Client: Which surface of the target does this binder cover? The target is a putative pterin-4-alpha-carbinolamine dehydratase from bacteria, and the binder is a minibinder of 89 residues.
Target sequence: MKEAFFMCAALTQSQIEEALKGLDGWSVEHAKLLKVYKLKDFKAALAFINLIGALAERLDHHPEIHNSWNRVTLRLCTHDAGGQITEKDLTLARAIQSVSLP
Starting design: VRNPFEEAREPVVAWARRRSRRGEVTLNGSTVPFDPSGNGDLRASELPPRLRALARERAGRRRRVRWEATLEFRDRRGRPWPMTFDFLV

Consultant: It covers a patch with three kinds of surface. One target helix offers greasy side chains, Phe42, Leu46 and Ile49, then the polar Asn50, and ends near Glu57. A loop follows with Asp60, His62 and Pro63, so this stretch is acidic. Next comes an exposed strand edge, target Glu64 to Ser68, with Trp69 just beyond it.

The starting design lays its first helix on the target helix, with Pro11 on Phe42 and Leu46 and Trp15 on Ile49 and Asn50. Its arginines 76, 77 and 79 face the acidic loop. Its fourth strand, around Met83 to Asp86, pairs with the target's strand edge. All structures and outcomes discussed here are computed, not measured, so nothing said about binding is an experimental result.

Client: Suppose someone swaps in Phe85 to Tyr, on the binder's fourth strand. Is that an upgrade for binding?

Consultant: No, a predicted downgrade. In the starting design, Phe85 packs against target Asn67. With Tyr85 the model gives no placement reliable enough to read contacts from. Tyr keeps the aromatic ring but adds a polar hydroxyl, which may not suit this spot. The starting design stays the current lead.

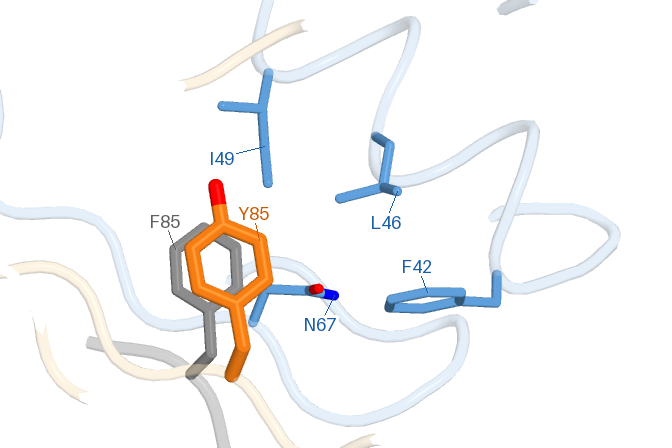
Phe85 to Tyr on the binder, with the old side chain in gray, the new one in orange, and target residues Phe42, Leu46, Ile49 and Asn67 in blue. Throughout, dashed lines are the polar contacts of just the one model drawn; some don't hold up in repeat predictions, and the text doesn't count them.

Client: Rate Pro48 to His, on the binder's second helix: helps, hurts, or neutral?

Consultant: Helps, by a large predicted margin. Pro48 has no lasting contact with the target, whereas His48 packs on target Phe42 and Leu46. A likely reason is that its larger, aromatic side chain can cover greasy surface that Pro48 leaves open. The whole pose also shifts: Trp15 gives up its hydrogen bond to target Asn50 and packs on Gly53 and Glu57 instead. His48 is carried forward in the new lead.

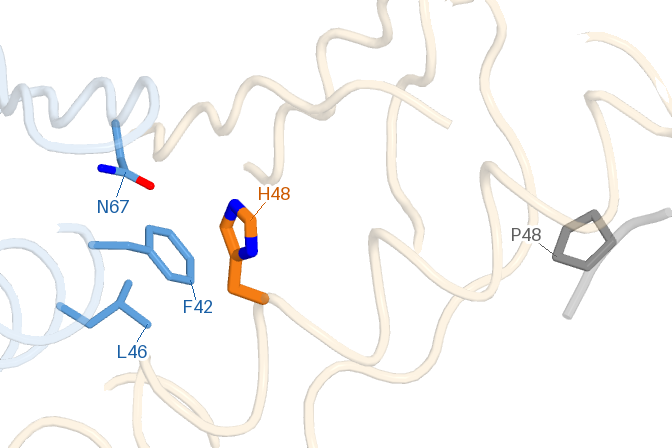
Pro48 to His on the binder, with the old binder laid onto the new pose, near target residues Phe42, Leu46 and Asn67.

Client: Estimate whether three substitutions together, Leu27 to Val, Ser30 to Glu and Arg43 to Asp, improve, impair, or maintain binding. The first two sit on early strands, the third in a loop.

Consultant: They likely impair it. Asp43 does gain a hydrogen bond to target Asn50, where Arg43 only grazes that residue. Positions 27 and 30 have no steady target contact before or after. The pose moves, and Val12 and Trp15 lose their packing on the target helix. The contacts don't show which substitution is responsible, and the current lead is unchanged.

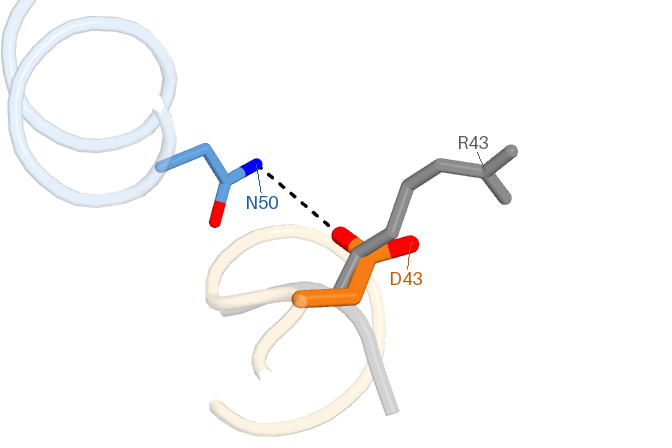
Arg43 to Asp on the binder, beside target residue Asn50.

Client: Suppose someone swaps in Phe5 to Tyr, Arg18 to Phe and Arg76 to Tyr, all in loops. An upgrade?

Consultant: No, a large predicted downgrade. In the current lead, Phe5 packs on target Leu51, Arg18 lies close to target Glu57, and Arg76 forms a salt bridge with that same Glu57. The variant has no trustworthy pose, so its new contacts can't be read. Two positive charges disappear near an acidic residue, which may contribute, but the three changes aren't separated. The lead stays.

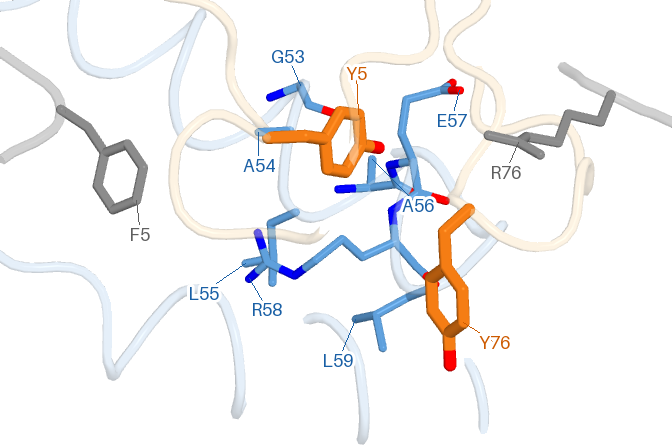
Phe5 to Tyr and Arg76 to Tyr on the binder, laid onto the earlier design's pose, near target residues Gly53 to Leu59.

Client: Rate Glu72 to Arg, on the binder's third strand: helps, hurts, or neutral?

Consultant: Hurts, and badly, in the predictions. Neither Glu72 nor Arg72 holds a steady contact with the target. The pose shifts, however, and several contacts elsewhere go: Val12 on target Asn50, Trp15 on Glu57, and the hydrogen bond from Ala44's backbone to Asn50. Why a change at this position should cost so much isn't clear from the contacts. The lead stays.

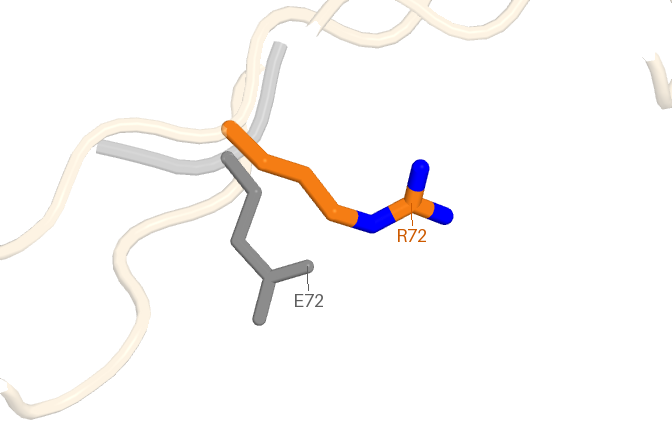
Glu72 to Arg on the binder, with no target residue close enough to be drawn.

Client: Estimate whether Ala8 to Pro, Phe85 to Leu and Asp86 to Phe together improve, impair, or maintain binding. Ala8 is in a loop, and the other two are on the fourth strand.

Consultant: They likely impair it severely. In the lead, Phe85 packs on target Asn67, while Asp86 hydrogen-bonds to target His66, packs on His66 and Ser68, and pairs backbone to backbone with Asn67. No dependable pose comes back for the variant. Phe86 can't replace the charged, polar contact Asp86 makes with His66, a plausible part of the loss, though the trio can't be untangled. The lead is unchanged.

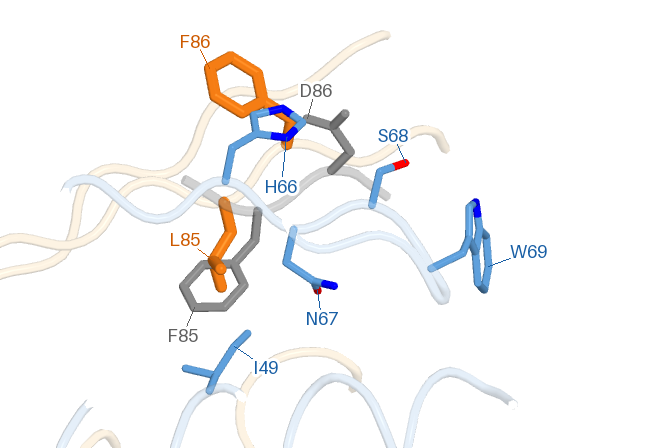
Asp86 to Phe and Phe85 to Leu on the binder, near target residues Ile49, His66, Asn67, Ser68 and Trp69.

Client: Suppose someone swaps in Arg43 to Asp by itself. An upgrade?

Consultant: Yes, a predicted upgrade. Arg43 only brushes target Asn50, and Asp43 forms a hydrogen bond with it. A short, polar side chain seems to suit this polar residue. Since the substitution helps alone, the earlier trio's poor result probably traces to Val27, Glu30 or both. Asp43 joins His48 in the new lead.

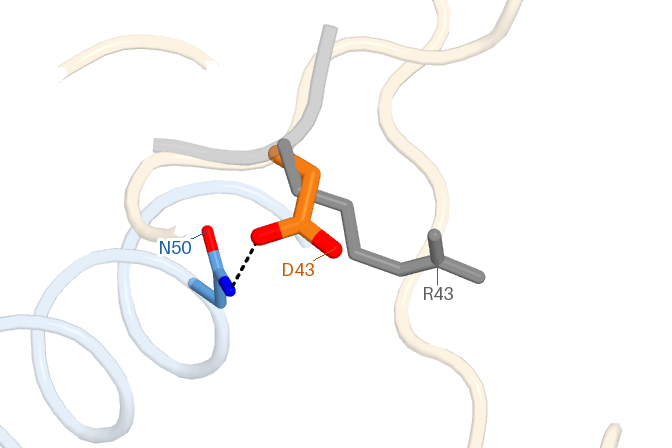
Arg43 to Asp on the binder, beside target residue Asn50.

Client: Rate Met83 to Leu, on the fourth strand: helps, hurts, or neutral?

Consultant: Neutral, as predicted. Met83 packs on target Ile49 and Ile65. Leu83 keeps Ile65 but loses Ile49, and the hydrogen bond between Asp86 and target His66 also drops out. Both side chains are greasy and similar in size, which probably explains the small difference. Met83 stays in the lead.

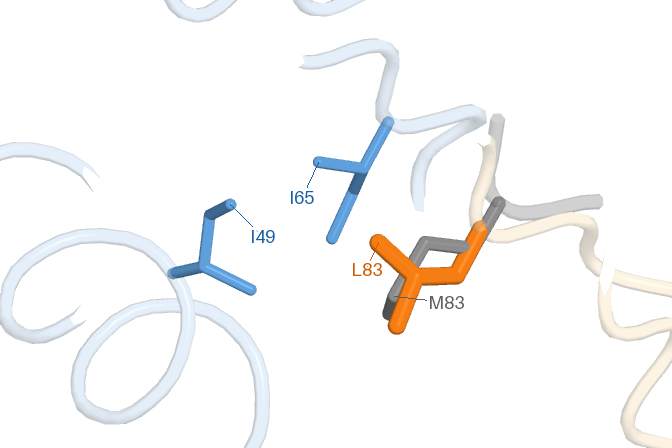
Met83 to Leu on the binder, near target residues Ile49 and Ile65.

Client: Estimate whether Asp43 to Gly, Asp75 to Arg and Arg77 to Ala together improve, impair, or maintain binding. All three are loop positions.

Consultant: They likely impair it severely. Asp43 bonds to target Asn50 in the lead, and Arg77 forms a salt bridge with target Asp60. Asp75 packs on target His62 but sits near Asp60, a like charge. The variant's pose can't be trusted. Gly43 and Ala77 have no side chains able to make the lost polar contacts, which may outweigh any benefit from Arg75. The lead stays.

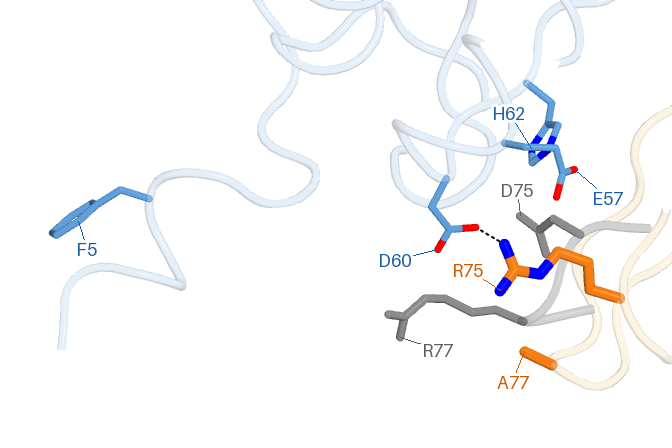
Asp75 to Arg and Arg77 to Ala on the binder, near target residues Phe5, Glu57, Asp60 and His62.

Client: Suppose someone swaps in Thr84 to Tyr, in the middle of the fourth strand. An upgrade?

Consultant: No, a large predicted downgrade. Thr84 pairs backbone to backbone with target Ile65 and Asn67, and its side chain packs on His66. With Tyr84 the model no longer settles on a clear pose. The much bulkier side chain may not fit where the two strands run so close. The lead stays.

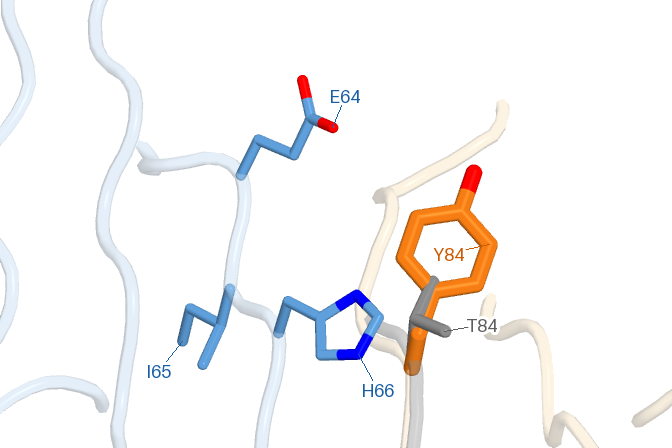
Thr84 to Tyr on the binder, near target residues Glu64, Ile65 and His66.

Client: Rate Leu42 to Met, Asp43 to Tyr and Asp86 to Leu together: helps, hurts, or neutral?

Consultant: Hurts, by a large predicted margin. Leu42 has no steady target contact in the lead, but Asp43 bonds to target Asn50 and Asp86 bonds to target His66. The variant has no pose firm enough to interpret. Two acidic side chains that make polar contacts are lost at once, a plausible cause, though neither is tested alone here. The lead stays.

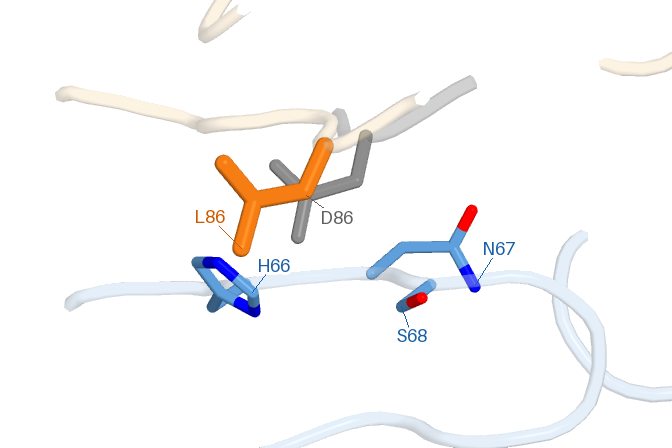
Asp86 to Leu on the binder, near target residues His66, Asn67 and Ser68.

Client: Estimate whether Ala44 to Tyr, Ser45 to Val and Arg77 to Glu together improve, impair, or maintain binding. The first two are on the second helix, the third in a loop.

Consultant: They likely impair it severely. The helix copes fairly well: Tyr44 still packs on target Ile49 and keeps its backbone hydrogen bond to Asn50, and Val45 gains packing on Leu46. Glu77, however, loses Arg77's salt bridge with target Asp60. Putting a negative charge near an acidic residue probably hurts, but the three can't be judged separately. The lead stays.

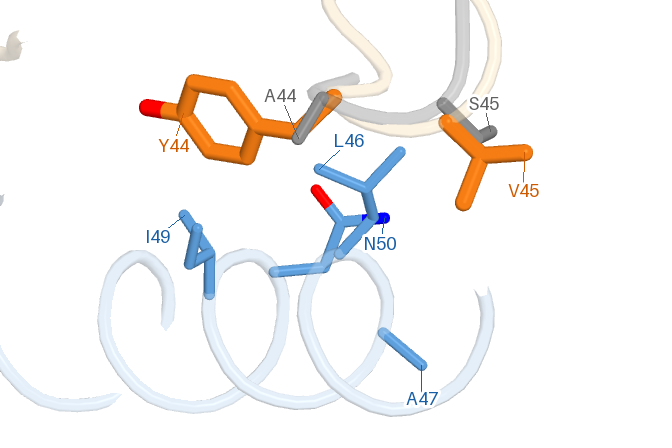
Ala44 to Tyr and Ser45 to Val on the binder, near target residues Leu46, Ala47, Ile49 and Asn50.

Client: Suppose someone swaps in Met83 to Tyr. An upgrade?

Consultant: No, a large predicted downgrade. Tyr83 still packs on target Ile49 and Ile65, just as Met83 does. The one visible loss is elsewhere, where His48 no longer packs on Leu46. Tyr is bulkier and more polar than Met, which may suit this greasy spot poorly, but the contacts alone don't explain so large a drop. The lead stays.

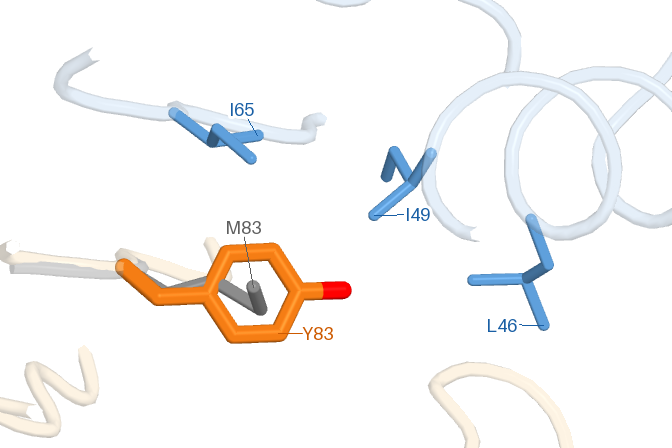
Met83 to Tyr on the binder, near target residues Leu46, Ile49 and Ile65.

Client: Rate Trp15 to Phe, Ala44 to Pro and His48 to Pro together, all on the binder's helices: helps, hurts, or neutral?

Consultant: Hurts, by a large predicted margin. In the lead, Trp15 packs on target Gly53 and Glu57, Ala44 on Leu46 and Ile49, and His48 on Phe42 and Leu46. The variant gives no readable pose. Pro48 restores the starting residue, already predicted to be much weaker than His48, so it is a likely contributor. The shares of Phe15 and Pro44 remain unknown. The lead stays.

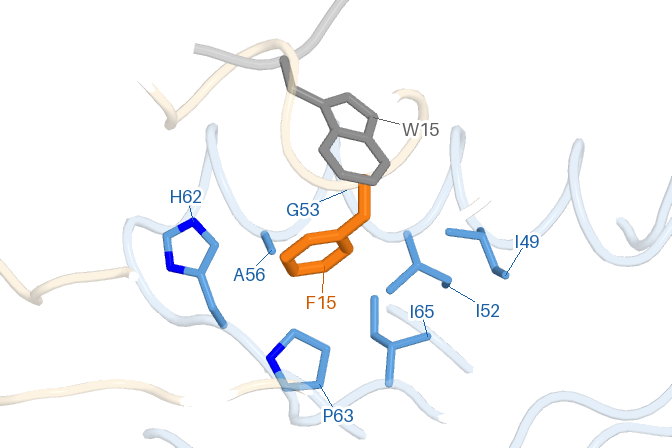
Trp15 to Phe on the binder, laid onto the earlier design's pose, near target residues Ile49, Ile52, Gly53, Ala56, His62, Pro63 and Ile65.

Client: Estimate whether Arg77 to Met, alone, improves, impairs, or maintains binding.

Consultant: It likely impairs it. Arg77's salt bridge with target Asp60 disappears, and Met77 finds no steady contact to replace it. An uncharged side chain can't pair with the acidic Asp60, the simplest explanation. The lead stays.

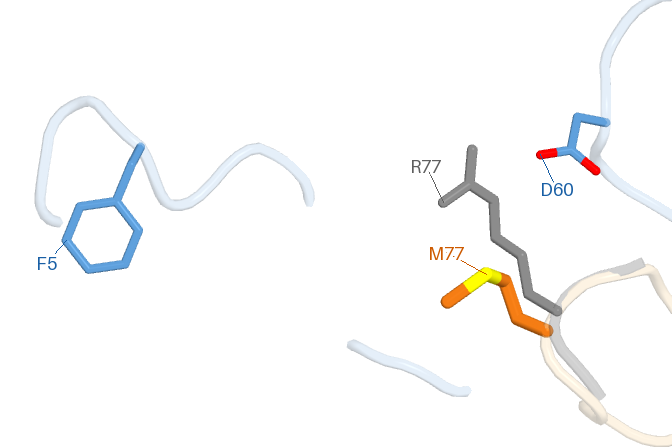
Arg77 to Met on the binder, near target residues Phe5 and Asp60.

Client: Suppose someone swaps in Phe85 to Val. An upgrade?

Consultant: No, a large predicted downgrade. Phe85 packs on target Asn67, and Val85 hardly reaches it. Pro11 picks up packing on target Ala54, but that doesn't rescue the variant. The smaller side chain probably leaves the contact underfilled. The lead stays.

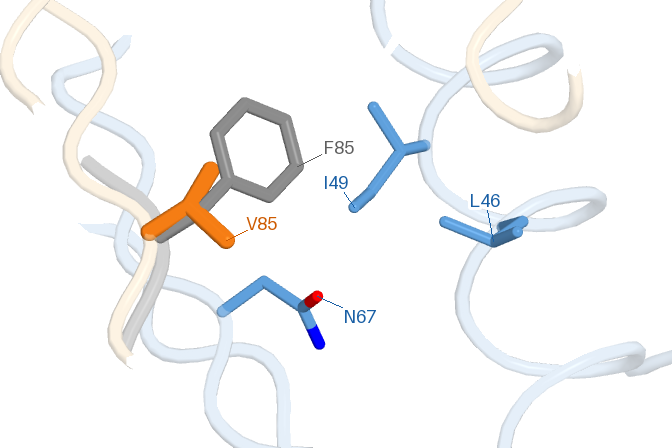
Phe85 to Val on the binder, near target residues Leu46, Ile49 and Asn67.

Client: Rate Trp15 to Tyr, Glu68 to Arg and Asp75 to Asn together: helps, hurts, or neutral? They sit on the first helix, the third strand and a loop.

Consultant: Helps, in the predictions. Tyr15 loses Trp15's packing on target Gly53 and Glu57, and position 68 only skims His66 either way. Asn75 gives up His62 but gains a hydrogen bond to Glu57 and packs on it. Removing Asp75's negative charge beside target Asp60 may be part of the gain, though no variant isolates it. The pose shifts too, and Trp81 now packs on Glu57. All three substitutions join His48 and Asp43 in the new lead.

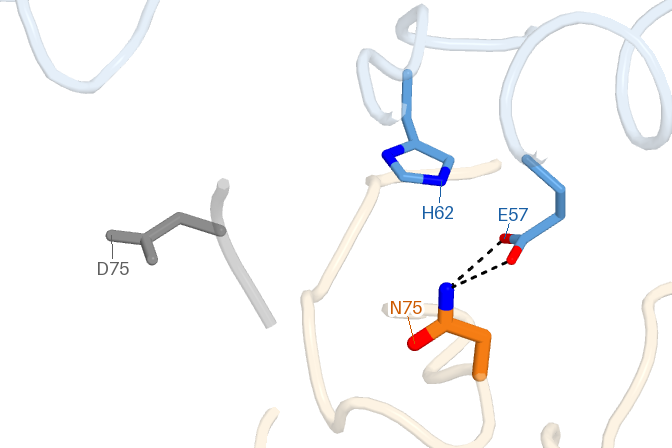
Asp75 to Asn on the binder, with the old binder laid onto the new pose, near target residues Glu57 and His62.

Client: Estimate whether Ala44 to Lys, Arg79 to Leu and Met83 to Tyr together improve, impair, or maintain binding.

Consultant: They likely impair it severely. Lys44 loses Ala44's packing on target Leu46 and Ile49 and its backbone hydrogen bond to Asn50. Leu79 no longer packs on His62. Tyr83 packs on Ile49 and Ile65, yet the same substitution alone was predicted to be costly in the previous lead, so it probably contributes here. Asn75 also loses its bond to Glu57 as the pose shifts. The lead stays.

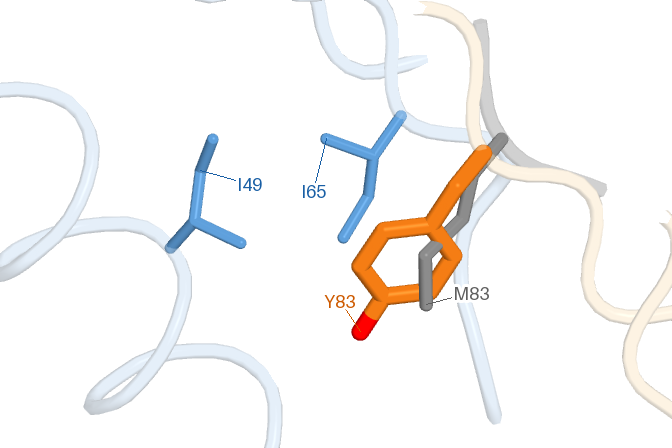
Met83 to Tyr on the binder, near target residues Ile49 and Ile65.

Client: Suppose someone swaps in Phe87 to Leu, near the end of the fourth strand. An upgrade?

Consultant: No, a large predicted downgrade. Phe87 only grazes target Trp69, and Leu87 has no steady contact at all. Farther off, Asn75 loses its bond to Glu57, Trp81 moves from Glu57 to Pro63 and Ile65, and Pro82 leaves Glu64. Losing the aromatic ring may matter, but so slight a direct contact doesn't account for the size of the drop. The lead stays.

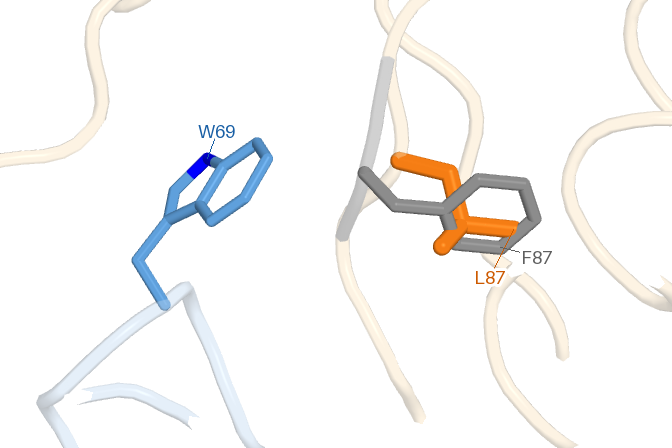
Phe87 to Leu on the binder, near target residue Trp69.

Client: Which design is the overall best, then?

Consultant: The one carrying Pro48 to His, Arg43 to Asp, Trp15 to Tyr, Glu68 to Arg and Asp75 to Asn. It is predicted to be far better than the starting design, with a confidently modelled interface.
Final design: VRNPFEEAREPVVAYARRRSRRGEVTLNGSTVPFDPSGNGDLDASELHPRLRALARERAGRRRRVRWRATLEFRNRRGRPWPMTFDFLV

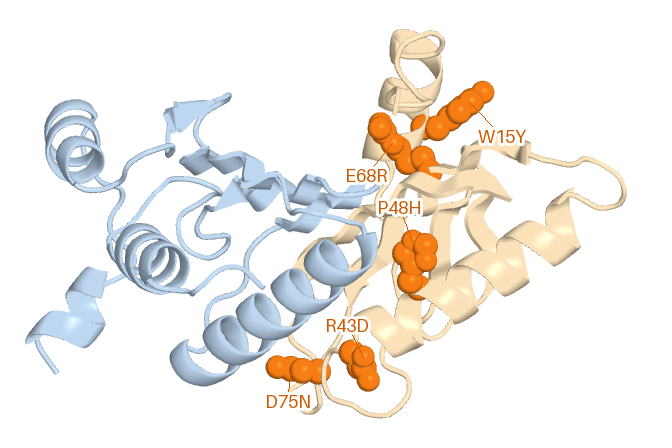
The whole final complex, with the target in pale blue, the binder in pale orange, and the side chains that differ from the start as orange spheres.

Client: What does this target want from a binder?

Consultant: The predictions favor matching each part of the patch with its own chemistry.

Along the target's strand edge, Glu64 to Ser68, they favor a paired binder strand with its side chains left largely alone. Thr84 should stay small, and Phe85 should stay Phe, since Tyr and Val each do worse alone. Position 83 wants a flexible or branched greasy side chain: Met and Leu are about equal, while Tyr is costly. Asp86 contacts His66 and Ser68, and both variants replacing it with a greasy residue fare badly, though always alongside other changes.

On the target helix, position 48 wants His, which covers Phe42 and Leu46, rather than Pro. Position 43 favors Asp over Arg, next to Asn50. Ala44 looks worth keeping, but its replacements were only tried in groups.

Near acidic Glu57 and Asp60, position 77 wants a positive charge. Met is worse alone, and the groups containing Ala or Glu there do much worse. Asn75 appears in a favorable trio, so its own value is likely but unproven.

Avoid bulky additions within the paired strand, lost positive charge beside Asp60, and the assumption that a residue far from the target is free to change. Glu72 touches nothing steadily, yet replacing it with Arg is predicted to be very costly.